Interviewer: This site is a stretch of strands and loops where nonpolar side chains lie among acidic ones, so a binder has to cover greasy surface without stranding charges away from water. The target is a putative two-component sensor kinase from Bifidobacteriaceae, possibly just one domain of it.

The target sequence is: MRQPAVPAEVGIAAQRAGLQSLIDEEESRLEALGFTGDNLLAEPCRPLTPETMRLLAGLLEELYANIANHADPGEWYAICVTFDTDAIHVSASDTIASDDTRLGLGSGLDRYRTIIETCGGTFQTHTEQAHWQLEAVIPINGDR

The starting minibinder, 74 residues long, is: SKSEETAEIFLEQFRIIIENFRRKYYREEDVFVFMDKSMGFLEKKGLKEQLEEAKRLRREFEAAAAERRRREGQ

In silico complex, binder last:
Amino acid sequence: MRQPAVPAEVGIAAQRAGLQSLIDEEESRLEALGFTGDNLLAEPCRPLTPETMRLLAGLLEELYANIANHADPGEWYAICVTFDTDAIHVSASDTIASDDTRLGLGSGLDRYRTIIETCGGTFQTHTEQAHWQLEAVIPINGDR
Amino acid sequence: SKSEETAEIFLEQFRIIIENFRRKYYREEDVFVFMDKSMGFLEKKGLKEQLEEAKRLRREFEAAAAERRRREGQ
């Protein structure tokens, strides 16, 4: 039996659960490939639009694909997602594999950088020696 | 080494989480899982000094979590 549409606070919990399920699936795939890492996912401050949810999910999928293709599985990765009332903050870190010095880093992420910056957010990457970090801010425009 | 650099990143993440815990809306249970998994990595790599610092930071977080719970009555 189907339930009708629920209040906003139940919708937030469902959105968090969906994001956590996506993250768990991606991390399970990485674990099967020999990677070790962790995540920290906060709860949205308010319901996200379907467009914002798709952007966040797509960015997360691309980050996990980037780890699988470029990161050192002998090192630890981390992905953290937190929320303000008007923005999503995504951070990722990993260690670049010793045999991956020039390949493919950022091409799919470059597309997300363009999308995020076009909607008024920020997207920054930093490499120091073998350590790679990303900080992205996705605007939430749902207060109208 | 790579592992030592990774460990310093983990320790910095712990400090950031503790500092921002009051302003960020995330669950203390999830933070404990995050810290415990990271400490498991440090132990596996034999990074004793970093593991001891992680344990100290975890205790600091425990105190912060208990204080927030007391203040919120939850």

Designer: Every structure and outcome here comes from a prediction model, and real binding may differ. Each mutant is compared with the working design, meaning the best so far.

Interviewer: The binder's K37, on helix 2, lies against target D38 and W76 and forms a salt bridge with D38. What does K37→Y do?

Designer: It is predicted to be very damaging. The binder can no longer be placed reliably on the target. Tyrosine gives up the positive charge beside D38, and its rigid ring may fit poorly where a flexible chain lay.

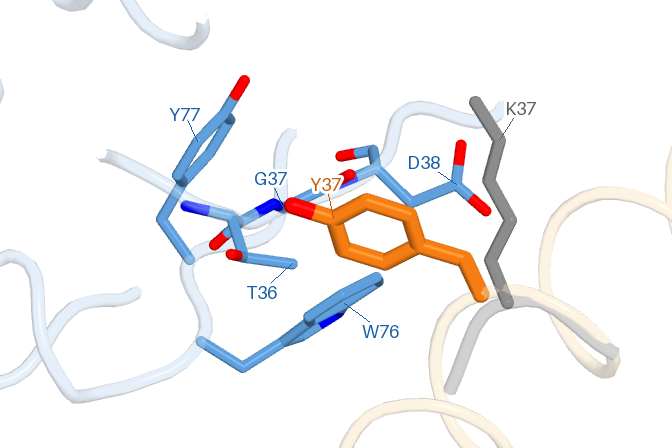
K37→Y is overlaid on the earlier pose near target D38 and W76, with the old side chain gray, the new one orange and target residues blue. Dashes in these pictures mark polar contacts in a single prediction; the discussion ignores those that don't recur across predictions.

Interviewer: The binder's F34 sits among target D38, N39, L40, A78 and C80. How does F34→W fare?

Designer: It is inferior by the score. With no dependable pose there are no new contacts to read, but the larger ring system may overfill the space between those strand residues.

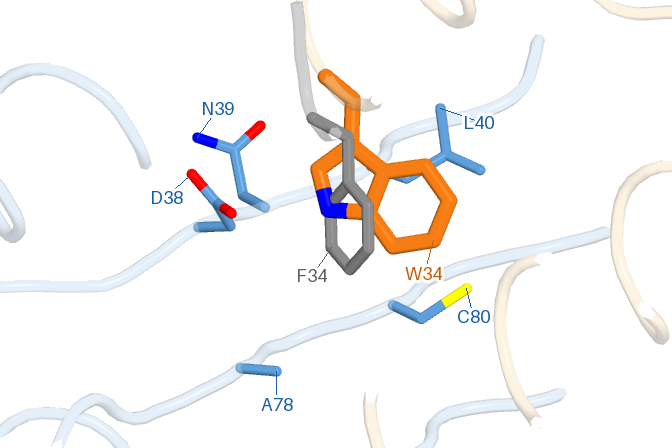
F34→W is shown with target D38, N39, L40, A78 and C80.

Interviewer: The binder's S38 only grazes target W76. What about S38→R?

Designer: That mutant is predicted to bind worse, and its placement is uncertain. Arginine might seem to suit an acidic neighborhood, but there may be too little room for it.

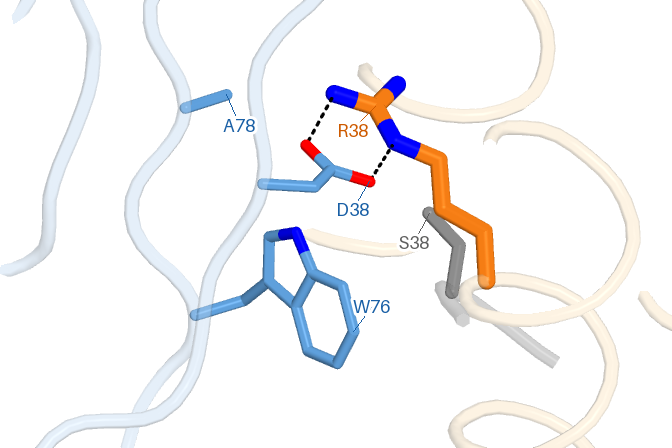
S38→R is shown beside target D38, W76 and A78.

Interviewer: Further along helix 2, F41 rests on target E75 and W76. And F41→W?

Designer: It is far superior by the score and becomes the working design. W41 keeps both contacts, reaches target T36 and hydrogen bonds to the backbone of G74. Tryptophan offers a broader face and a ring NH that phenylalanine lacks, and both probably suit these target loops.

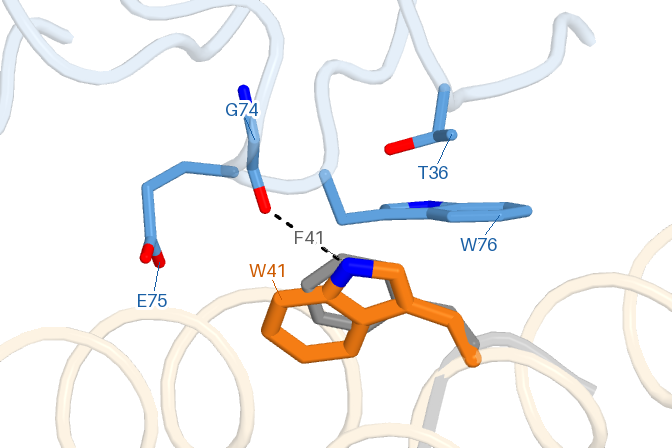
F41→W is shown with target T36, G74, E75 and W76.

Interviewer: In the binder's loop, K24 forms a salt bridge with target D84. What happens with K24→A?

Designer: It is predicted to be tolerated, with essentially no change, and the working design keeps lysine. Alanine merely brushes target F83. The salt bridge apparently adds little, as is common when water competes for the charges.

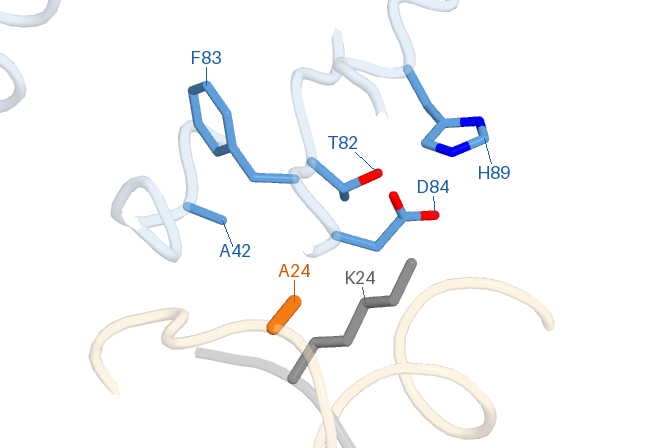
K24→A is shown near target T82, F83 and D84.

Interviewer: The binder's K37 now hydrogen bonds to the backbone of target G37 while lying along D38 and W76. How about K37→L?

Designer: It is predicted to bind much worse. Leucine retains only the W76 contact. Like tyrosine, it lacks lysine's long chain and charged tip, which seem necessary for engaging G37 and D38.

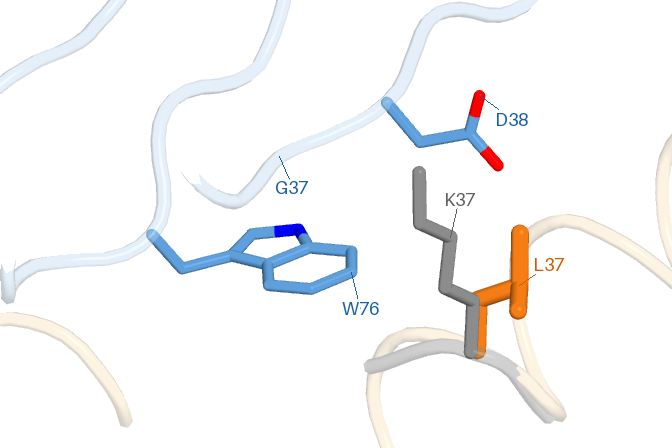
K37→L is shown with target G37, D38 and W76.

Interviewer: Y26, in the binder's loop, covers target L40, A42 and T82. What is the result of Y26→K?

Designer: It is far inferior by the score, and no trustworthy complex emerges. A thin, charged chain is probably a poor replacement for a flat ring on this largely nonpolar patch.

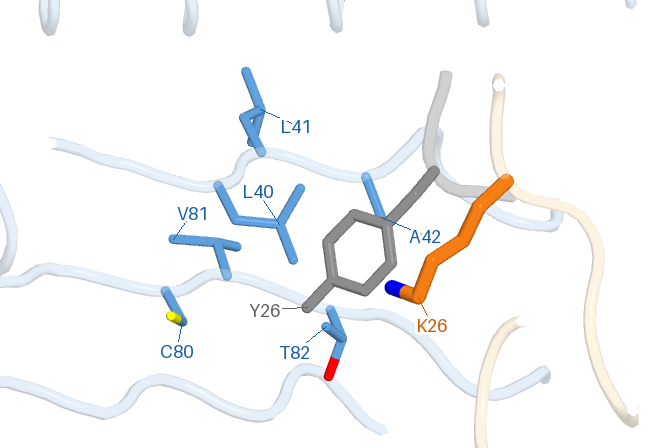
Y26→K is shown near target L40, A42 and T82.

Interviewer: On the binder's helix 1, F10 leans on target W76. What does F10→N do?

Designer: It is predicted to be advantageous and joins W41 in the working design. N10 still touches W76. Elsewhere, binder Q13 gains a hydrogen bond to W76, binder F34 now meets that same residue, and binder Y25 reaches target T82. The smaller side chain may let its neighbors settle more closely onto the target.

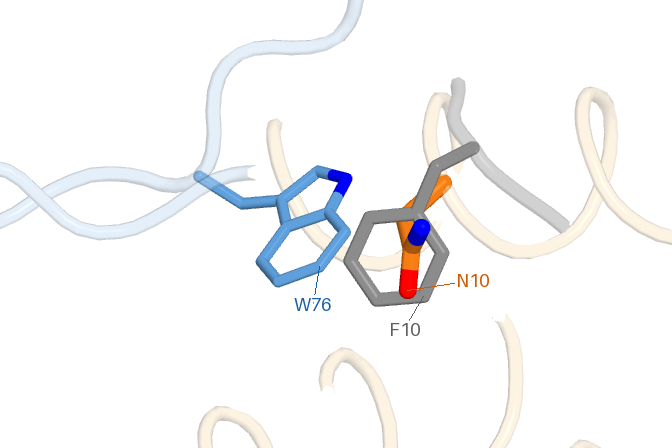
F10→N is shown against target W76.

Interviewer: The binder's S38 now sits against target W76. What about S38→E?

Designer: It is predicted to be very damaging. Glutamate still contacts W76, but binder Q13 loses its hydrogen bond there, and binder F34 loses target W76 and A78. Long side chains of both charges do worse here, which suggests crowding, and nearby target acids may penalize glutamate further.

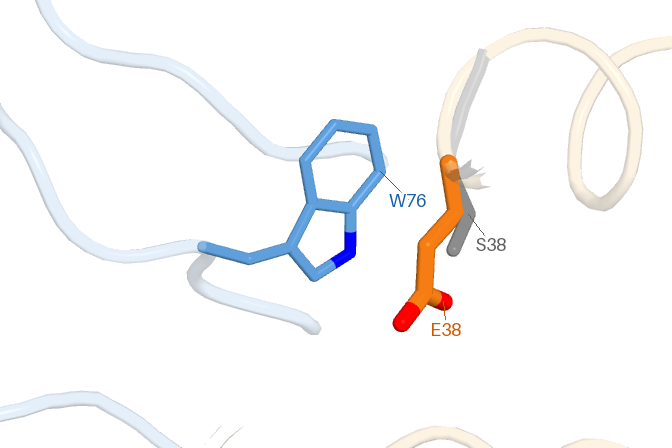
S38→E is shown next to target W76.

Interviewer: The binder's Y26 currently spans target L40, L41, A42 and T82. Y26→F removes just its hydroxyl. With what effect?

Designer: The mutant is predicted to bind worse. The ring keeps L40, A42 and T82 and trades L41 for target C80, while the bond from binder Q13 to target W76 disappears. The hydroxyl has no evident hydrogen bond partner on the target, so it may matter by influencing how the ring sits.

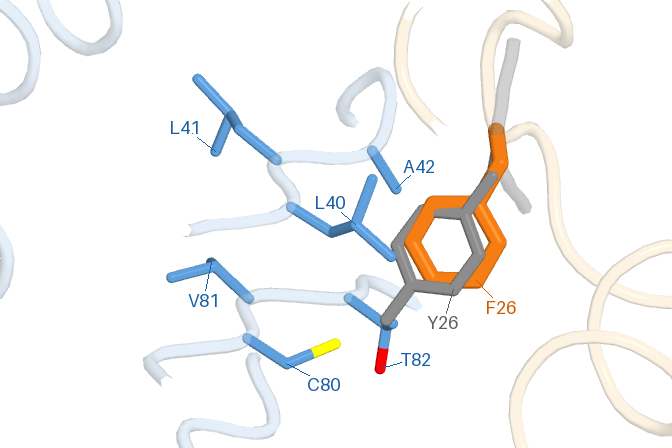
Y26→F is shown with target L40, L41, A42, C80 and T82.

Interviewer: The binder's V31 touches target L40. How does V31→I compare?

Designer: It is far inferior by the score and yields no reliable pose. One extra carbon might disturb a tight fit, but the contacts do not explain so large an effect.

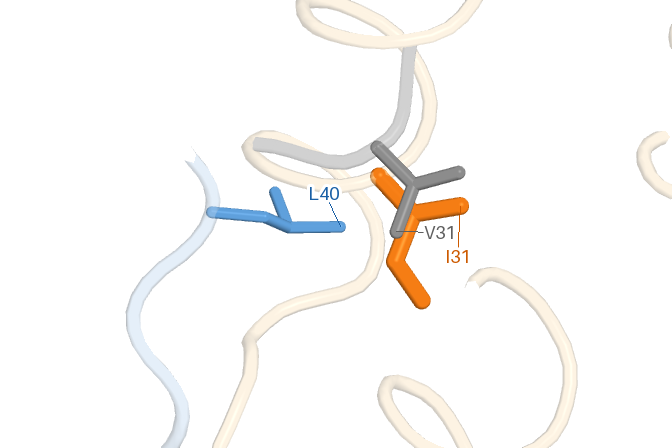
V31→I is overlaid on the earlier pose beside target L40.

Interviewer: The binder's W41 contacts target T36, E75 and W76 and bonds to the backbone of G74. What about W41→H?

Designer: It is predicted to bind much worse, with its position on the target unresolved. Histidine also has a ring NH, but it probably cannot both reach G74 and cover the surface that tryptophan does.

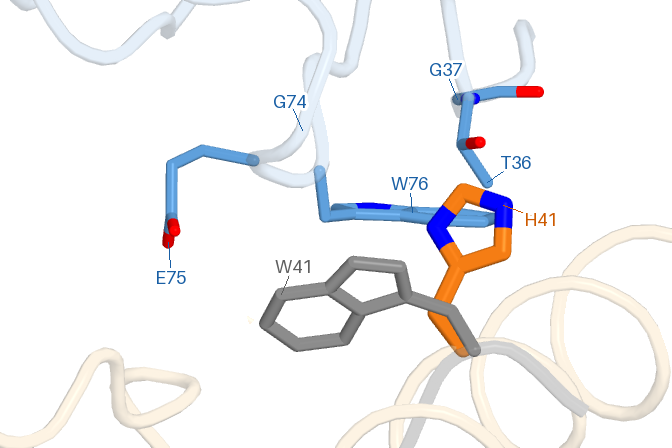
W41→H is overlaid on the earlier pose near target T36, G74, E75 and W76.

Interviewer: The binder's I9 rests against target H131. And I9→M?

Designer: It is inferior by the score. Methionine keeps H131 and adds target Q133, but binder Q13 loses its hydrogen bonds to target W76 and S93, and binder R27 no longer lies against target R16. The longer chain may shift the binder, so that one local gain costs several contacts elsewhere.

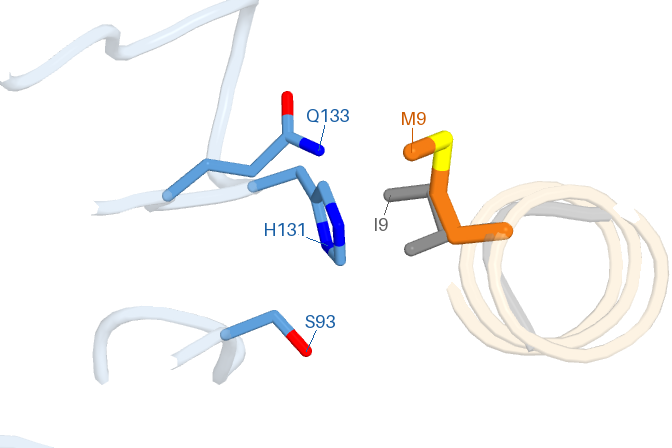
I9→M is shown with target S93, H131 and Q133.

Interviewer: The binder's Y25 touches target T82, and its backbone hydrogen bonds to that of target E43. What does Y25→Q do?

Designer: It is predicted to bind better and is carried forward. The E43 bond goes, but Q25 contacts target A42 and T82 and hydrogen bonds to the backbone of F83. Binder N20 also comes against T82. A flexible amide seems well suited to the exposed backbone of this strand.

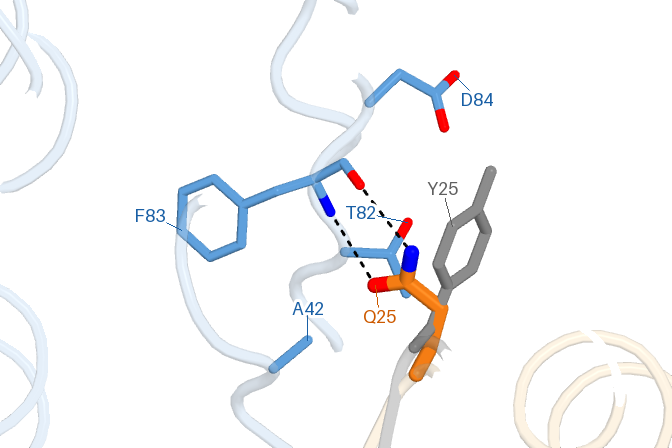
Y25→Q is shown with target A42, T82, F83 and D84.

Interviewer: The binder's K45 bonds to the backbone of target G74 and forms a salt bridge with E75. How about K45→H?

Designer: It is about level by the score, so lysine stays. Histidine keeps the G74 bond without the salt bridge, and binder T6 loses its packing against E75. This charge pair also appears dispensable.

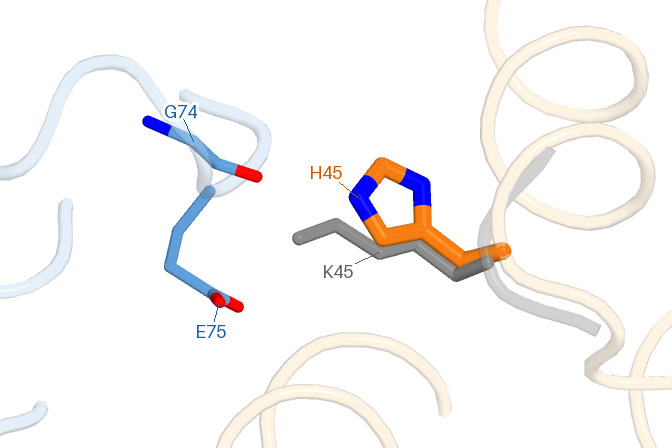
K45→H is shown beside target G74 and E75.

Interviewer: The binder's Y26 still lies over target L40, L41, A42 and T82. What happens with Y26→R?

Designer: It is predicted to be very damaging, leaving no credible placement. Arginine and lysine both cost more than phenylalanine does, which suggests that this patch wants an uncharged aromatic ring.

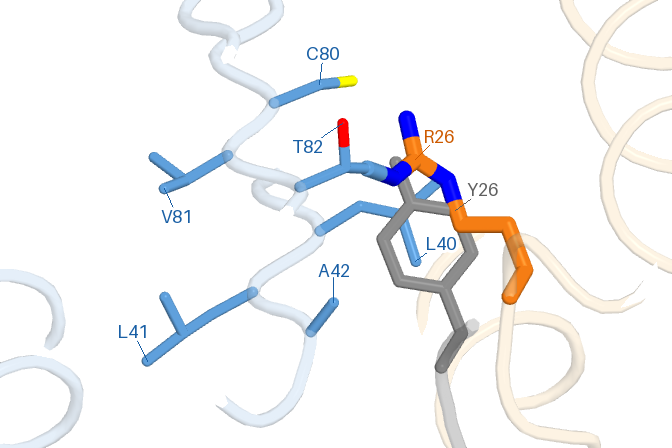
Y26→R is shown near target L40, L41, A42 and T82.

Interviewer: Which design is best overall?

Designer: The one carrying F10→N/Y25→Q/F41→W. It is far superior to the start by the score, and its interface is modelled with confidence.

Its sequence is: SKSEETAEINLEQFRIIIENFRRKQYREEDVFVFMDKSMGWLEKKGLKEQLEEAKRLRREFEAAAAERRRREGQ

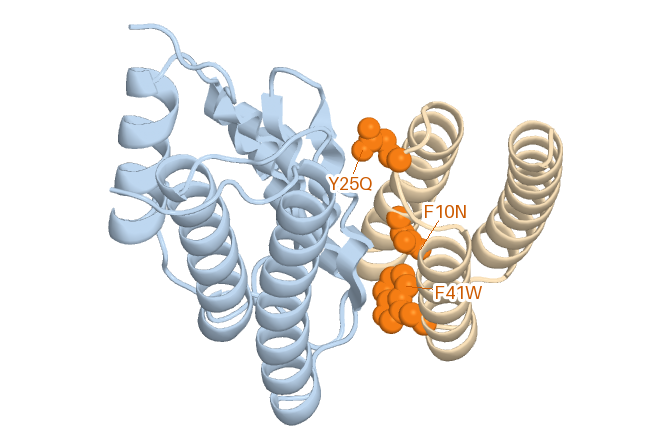
The final complex is shown with the target pale blue, the binder pale orange and the side chains of F10→N/Y25→Q/F41→W as orange spheres.

Interviewer: So what does this target want from a binder?

Designer: The predictions favor covering two patches. Around target W76, they favor a binder with tryptophan at 41 for breadth and a backbone hydrogen bond, lysine at 37 reaching target G37 and D38, and a small serine at 38. Asparagine is preferred to phenylalanine at binder position 10, perhaps because it lets Q13 bond to the target.

Around target L40, A42 and T82, they favor the binder's F34, V31 and Y26 for close packing, with glutamine at 25 bonding to the strand backbone. The salt bridges from binder positions 24 and 45 seem to matter little.

The predictions argue against charge at binder position 26, long charged chains at 38, hydrophobic replacements at 37 and smaller rings at 41. They also disfavor longer or bulkier side chains at 9, 31 and 34, where even conservative substitutions are expected to weaken binding.